Fitting a helical minibinder to an AA1-like domain-containing protein

This site poses a problem of mixed chemistry. It is built largely of loops, where aromatic and aliphatic side chains lie among hydroxyls, acidic groups and backbone atoms. A binder has to cover the greasy parts while giving partners to any polar groups it takes away from water. The target is an AA1-like domain-containing protein from Pleosporomycetidae, possibly just one domain of it, and the binder is a 67-residue helical minibinder. Every structure and every verdict on binding here comes from prediction, with nothing measured.

Target sequence: MLFATLSTIFLSALALTSPTPNIHPRQAYNITFTVTNFTAFMADPYIEGTQSNLSFHVVDPRPKYYTEVDCVIPPTYFSLYAITALYEYCGNHSLNFMFLFEDGEVSISRGWTDDAGNSFTASGSLNPYWNENGPSANVTVTPTGKLYTRKSAWMFPVNRLQKNG

Starting binder: MSEEERERWARLIARDAAKFYRRLVASIPDDDLEEKERIARKFIDAIAEHSPMGETSVRFFEEFLRQ

Structure prediction before any mutation:
């Protein structure tokens, strides 16, 4: 890019030697995972008998790699923010969606294989704190916990792309 | 809340945590004990931090992992 004024010959050679996208998260990946129908109930841990749950719909809208899945965490007494097992509820291996709550982040990851057989994993991560206070976020305090919903689609722009081999 | 009720509550928390732990480590090679232990410590810390019955729930969680 910095050498867009370079000769067409050099640009061709530079394109062949460019770093792979899997190690340069600053490159535009033009991939966005879209979450809709997000609802999460975070039960008050000090009230016996209350359970947390979470559900949402996620889409990778790219025409070549299009897929969508409903991700559901059934009711549980354990805290959803401390669990990395969520990825198993977001799809099977053929869909390769994962949704992780980890260390103050919410991440969506998806893997795919291209026509040449190369495997990739893309991840979009957001800080959940600001998303709780964003214009699309809605928090309802109840006697037994907090219900988190969103008024509109929750966009996860990919900010990390990794080639897996 | 009675002591019996507190123990029942702690056991339910630990059971659900063990269920999620088992699902998470199911994809990890059986001989990668370091990774399984690292994840188990994360679960123990989360139970201690986010459960009102912390220490009791941790004890039950460890019991469920041995089953």
């Amino acid at each position: 890019m910095l050498f867009a004024t370079l000769s067409t010959i050099f640009l061709s050679a530079l394109a062949l030697t460019s770093p792979t996208p899997n190690i340069h998260p600053r490159q535009a990946y033009n991939i966005t995972f879209t979450v809709t129908n997000f609802t999460a109930f975070m039960a008050d841990p000090y009230i016996e008998g209350t359970q947390s749950n979470l559900s949402f719909h996620v889409v990778d809208p790219r025409p070549k790699y299009y897929t969508e899945v409903d991700c559901v965490i059934p009711p549980t007494y354990f805290s959803l923010y401390a669990i990395t097992a969520l990825y198993e509820y977001c799809g099977n291996h053929s869909l390769n969606f994962m949704f992780l709550f980890e260390d103050g982040e919410v991440s969506i990851s998806r893997g795919w294989t291209d026509d040449a057989g190369n495997s990739f994993t893309a991840s979009g991560s957001l800080n959940p704190y600001w998303n709780e206070n964003g214009p699309s976020a809605n928090v309802t305090v109840t006697p037994t916990g907090k219900l988190y919903t969103r008024k509109s689609a929750w966009m996860f722009p990919v900010n990390r792309l990794q080639k897996n081999g | 809340m009675s002591e019996e009720e507190r123990e029942r509550w702690a056991r339910l928390i630990a059971r659900d945590a063990a269920k999620f732990y088992r699902r998470l480590v199911a994809s990890i090679p059986d001989d990668d004990l370091e990774e399984k232990e690292r994840i188990a410590r994360k679960f123990i810390d989360a139970i201690a931090e986010h459960s009102p019955m912390g220490e009791t729930s941790v004890r039950f969680f460890e019991e469920f992992l041995r089953q």

The binder's first helix runs past target E48, T76, Y77 and F78, while its second helix and the following loop meet target F78, S79, P45 and Y46. All replacements are in the binder. Each variant is made from and compared with the baseline, the best design so far.

D16S is computed to be unfavorable. Binder D16, in the first helix, hydrogen-bonds to target T76 and the backbone of Y77. Serine is shorter and uncharged, so it probably cannot keep both bonds. The variant has no reliable placement on the target, which leaves its contacts unknown.

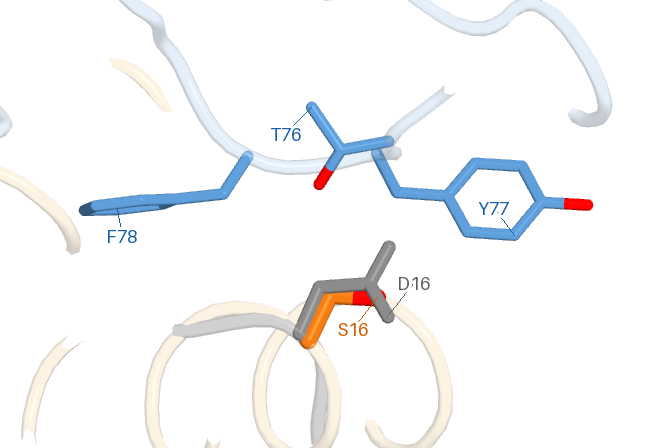
D16S overlaid on the baseline pose near T76, Y77 and F78, with the old side chain gray, the new one orange and target residues blue. The close-ups each come from a single predicted structure, whose polar contacts are dashed; the text goes by what most predictions agree on, which may be fewer bonds.

R8Y, A17S and R23V together come out behind in the prediction. The two first-helix arginines form salt bridges with target E48 and E88, and binder A17 rests against target F78. The variant removes both charges and puts a hydroxyl beside a hydrophobic ring. Any of these could matter, and no dependable pose emerges.

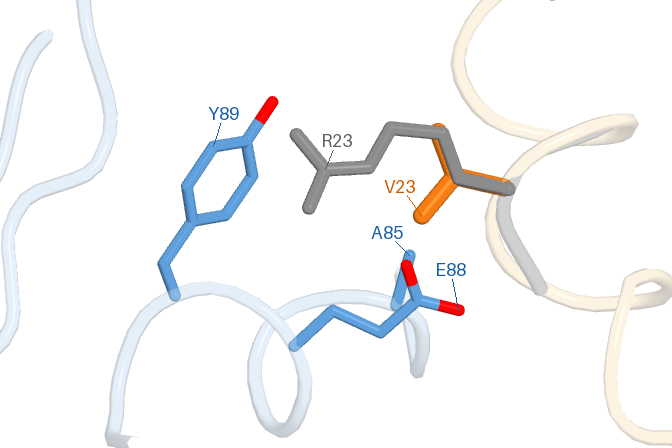
R23V overlaid on the baseline pose near target A85, E88 and Y89.

A17I with H50S and P52Y is disfavored by the calculation. Isoleucine may crowd target F78, serine shortens the second-helix side chain touching target S79, and tyrosine replaces a rigid loop proline lying against target P45 and Y46. With the docking uncertain, these remain only possible causes.

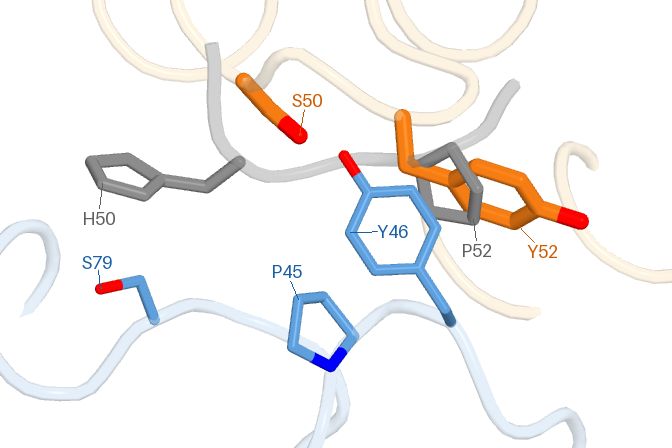
P52Y and H50S with target P45, Y46 and S79.

D16N with P52F is computed to be unfavorable. Asparagine keeps aspartate's shape but loses its charge, while phenylalanine puts a large ring in the loop facing target P45 and Y46. No trustworthy complex results, and the two effects cannot be separated.

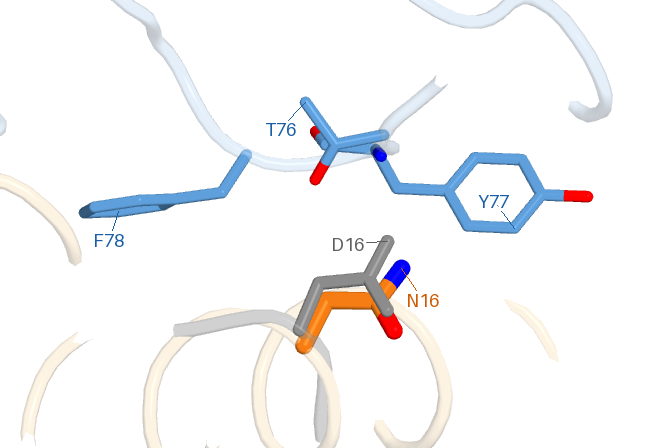
D16N overlaid on the baseline pose near target T76, Y77 and F78.

D16W, R23H and I47F come out far behind in the prediction. Bulky rings replace the binder's hydrogen-bonding partner for target T76, its salt bridge to target E88 and a second-helix contact with target F78. Crowding and lost polar pairing are plausible causes, though the pose is too uncertain to check.

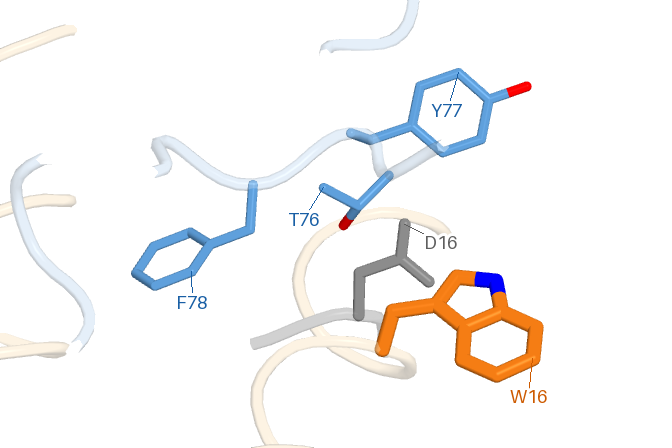
D16W overlaid on the baseline pose near target T76, Y77 and F78.

L12I, D16F and H50L are strongly disfavored by the calculation. The branching changes at binder position 12, beside target Y77, and two polar residues become hydrophobic. Phenylalanine cannot supply aspartate's hydrogen bonds, a likely contributor, but again the binder finds no clear position.

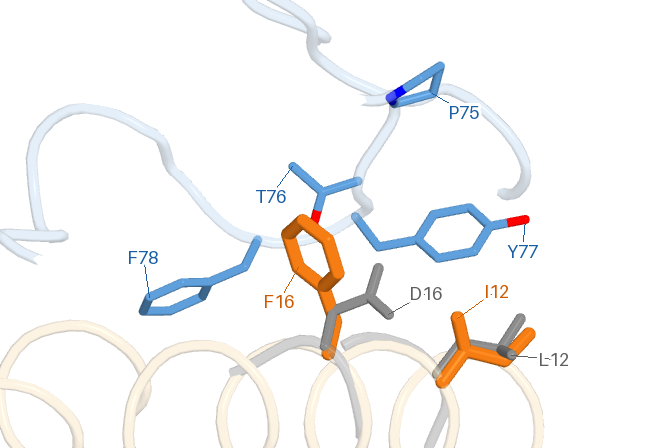
D16F and L12I overlaid on the baseline pose near target P75, T76, Y77 and F78.

E5Q leaves the prediction essentially unchanged. Binder E5, early in the first helix, sits near the like charge of target E48, and glutamine turns that encounter into a hydrogen bond. The chemistry looks better without a computed gain, so the starting design remains the baseline.

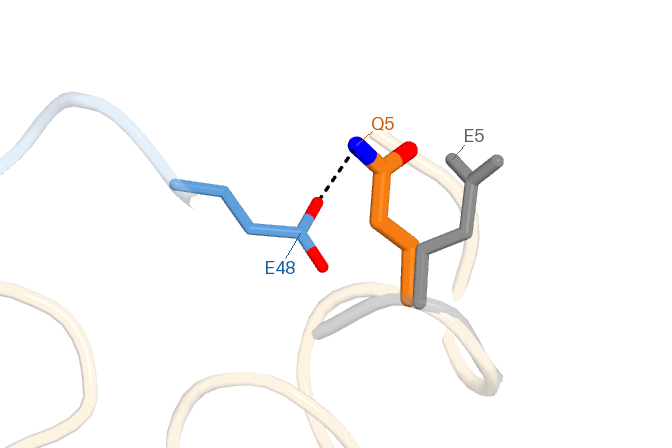
E5Q beside target E48, with the old binder overlaid on the new pose.

L12I with I47A and P52M is computed to be unfavorable. The variant reshapes the binder side chain that meets target Y77, trims one that meets target F78 and probably loosens the loop beside target P45 and Y46. Any of these could spoil the fit, and without a reliable pose none can be singled out.

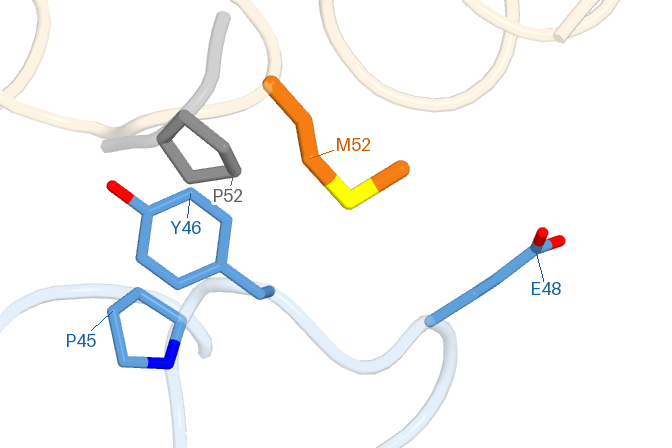
P52M with target P45, Y46 and E48.

E5Q combined with L24M and H50Y is favored by the calculation, and all three enter the baseline. Binder L24, in the first helix, only grazes target Y87, whereas the longer methionine reaches target A85, Y87 and L100. Binder position 50 trades target S79 for A82, and binder Q5 now hardly meets target E48. As the pose shifts, binder F20 gains target L86 and binder K42 forms a salt bridge with target D103. Since E5Q alone is about neutral, one or both of the other two probably contribute, in unknown shares.

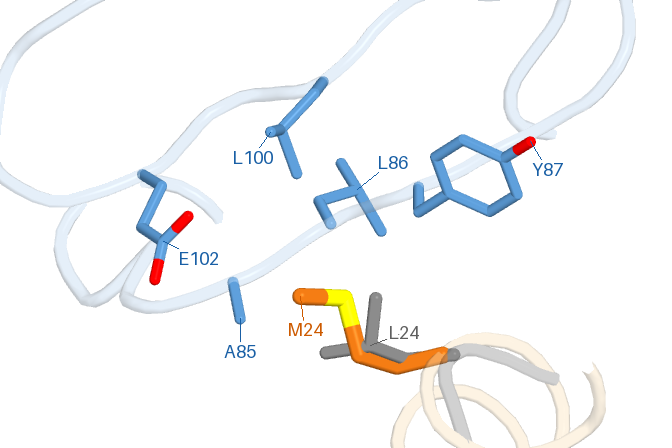
L24M near target A85, L86, Y87, L100 and E102, with the old binder overlaid on the new pose.

W9Q comes out ahead in the prediction and is kept. In this baseline the first-helix tryptophan lies across target P45, Y46, I47 and E48. Glutamine gives up that coverage for a hydrogen bond to the backbone of target P45, suggesting that this loop suits a slim polar partner. The binder moves again: its M1, Q5 and F20 gain target Y46, E48 and I83 respectively, while its F20 leaves L86, its M24 leaves A85 and the K42 salt bridge disappears.

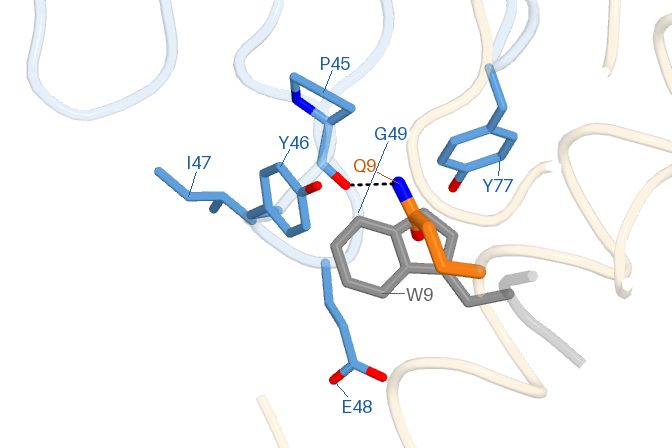
W9Q with target P45, Y46, I47, E48, G49 and Y77.

Q9Y with A17F is computed to be highly unfavorable. Tyrosine replaces the amide bonded to the backbone of target P45, and phenylalanine occupies a spot where alanine already touches target F78. Both may be too bulky, but no credible pose is available to show it.

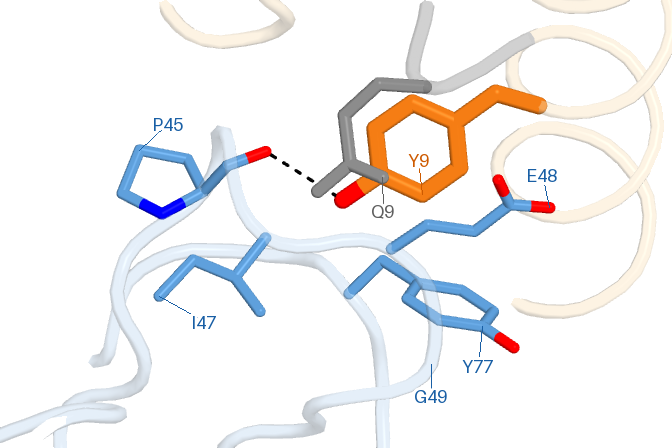
Q9Y with target P45, I47, E48, G49 and Y77.

D30E with A48R is favored by the calculation, and both are carried forward. Binder position 30 is in a loop and binder position 48 in the second helix. Neither holds a steady contact with the target before or after, so the contacts do not explain this gain.

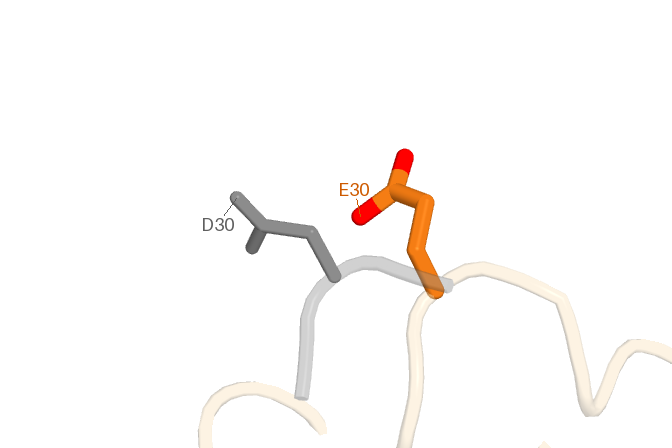
D30E, with no target residue close enough to be drawn.

Y50R comes out behind in the prediction. By now binder Y50 lies against target P45, F78 and S79. Arginine keeps S79 and reaches target Y81 but loses the other two. In the shifted pose binder F20 gains target F78, while binder M24, I47 and P52 lose target L86, F78 and P45 respectively. The ring seems to seat this region better than a flexible, charged chain.

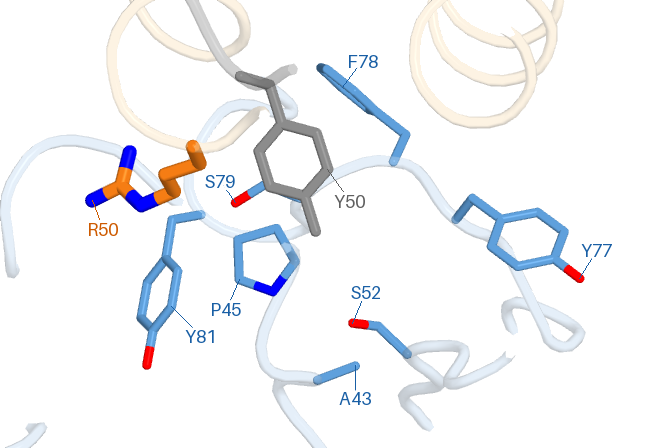
Y50R with target A43, P45, S52, Y77, F78, S79 and Y81.

L12Y, S51D and T56K are strongly disfavored by the calculation. Binder Y12 still touches target Y77, binder D51 exchanges a faint loop contact with target Y46 for a hydrogen bond to the backbone of target S79, and third-helix position 56 has no steady contact either way. The pose changes, moving binder Y50 from target P45, F78 and S79 to Y81 and A82. That displacement may outweigh the new bond.

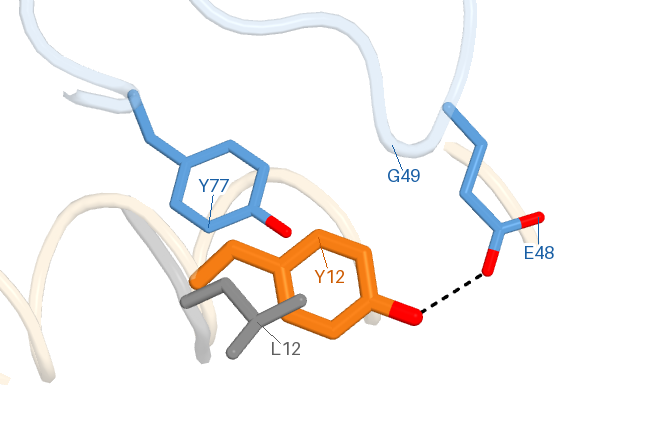
L12Y with target E48, G49 and Y77.

R8E, F20L and I47N are computed to be unfavorable. Reversing the charge at binder position 8 ends the salt bridge with target E48. Binder L20 touches target F78 instead of I83 and Y87, and binder N47 only brushes target F78. Binder M24 and Y50 also lose hydrophobic contacts, and new contacts from binder I13 and R23 apparently do not compensate.

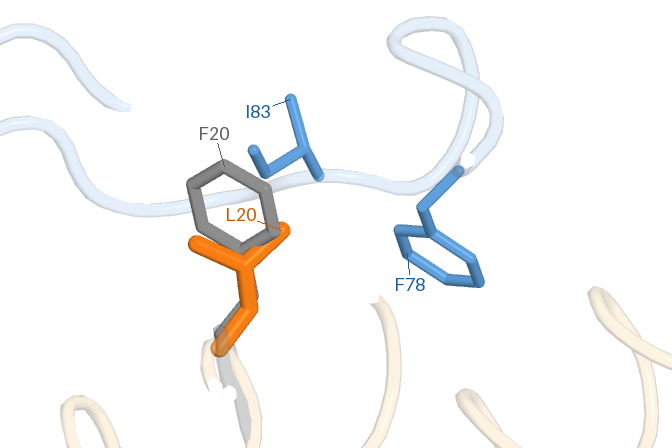
F20L near target F78 and I83, with the old binder overlaid on the new pose.

Q9F, F20R and K42L fall far behind in the prediction. Phenylalanine cannot make glutamine's bond to target P45, arginine brings charge to where binder F20 meets target I83 and Y87, and leucine replaces a lysine touching target L86. The placement is unreliable, and no single cause can be assigned.

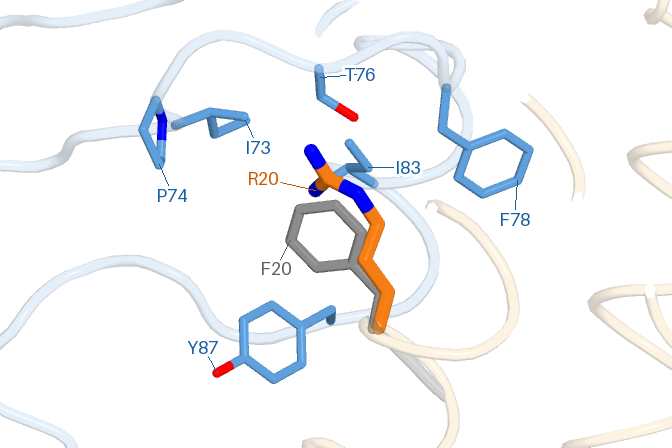
F20R overlaid on the baseline pose near target I73, P74, T76, F78, I83 and Y87.

R15E with F43L is computed to be about neutral and is not kept. Binder position 15 loses a marginal contact with target Y77, while leucine at second-helix position 43 preserves the contacts with target F78 and L86. A ring seems unnecessary there.

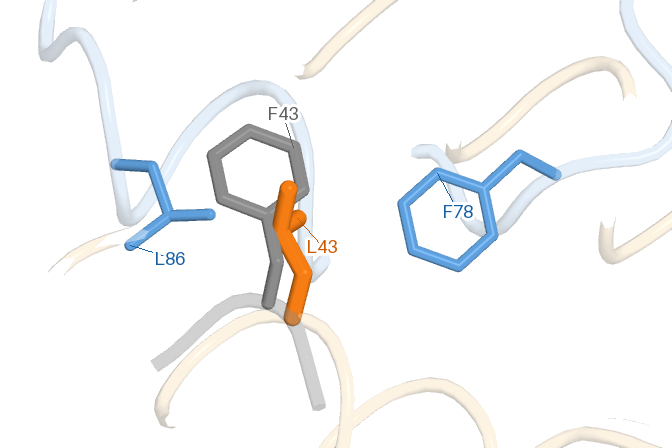
F43L with target F78 and L86.

R23M is disfavored by the calculation. In this baseline binder R23 lies along target Y87 and hydrogen-bonds to it. Methionine touches target Y89 instead, and the pose shifts. Length alone apparently cannot substitute for arginine's polar tip.

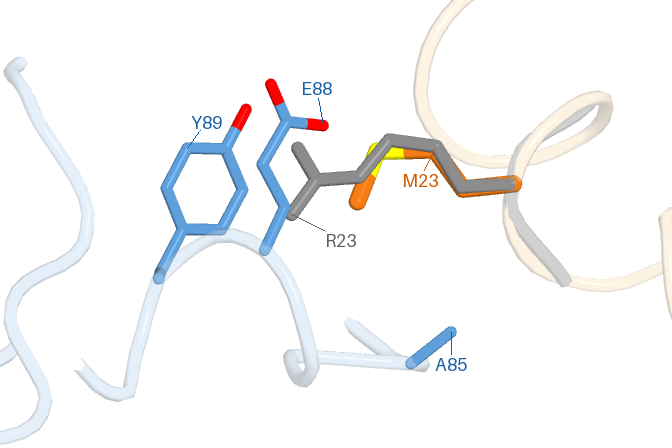
R23M near target A85, E88 and Y89, with the old binder overlaid on the new pose.

D16N on its own comes out far behind in the prediction, with no dependable pose. One acceptor oxygen gives way to a donor group and the charge disappears. As every replacement tried here accompanies a loss, the carboxylate itself is probably what suits target T76 and the backbone of Y77.

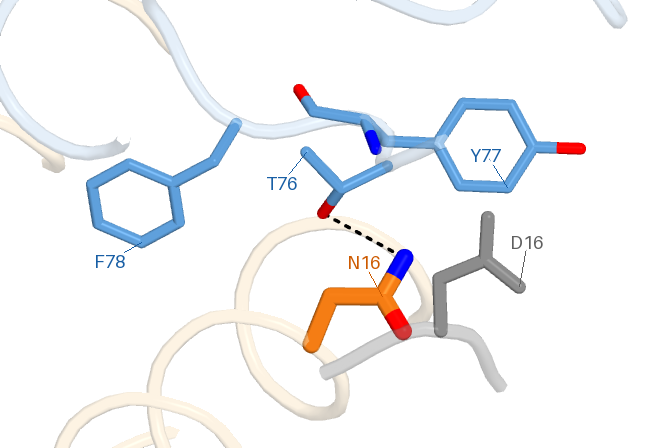
D16N overlaid on the baseline pose near target T76, Y77 and F78.

The best design carries E5Q, W9Q, L24M, D30E, A48R and H50Y. It is predicted to be far better than the start, with a confidently modelled interface.

Final binder: MSEEQRERQARLIARDAAKFYRRMVASIPEDDLEEKERIARKFIDAIREYSPMGETSVRFFEEFLRQ

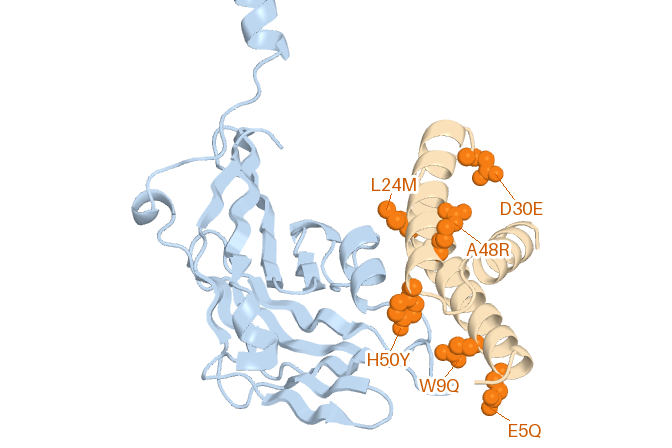
The final complex, with the target pale blue, the binder pale orange and side chains that differ from the start as orange spheres.

The predictions favor a binder that combines hydrophobic coverage with well-placed polar groups. Single replacements support aspartate at binder position 16 for target T76 and Y77, glutamine at 9 for the backbone of target P45, arginine at 23 for target Y87, and tyrosine at 50 for target P45, F78 and S79. Combined replacements suggest, less firmly, keeping binder R8 opposite target E48, a small residue at 17, and hydrophobic side chains at 20, 24, 43 and 47 around target F78, I83, L86 and Y87. The predictions argue against neutralizing binder D16, placing rings at position 9, or putting charge into the hydrophobic contacts at 20 and 50.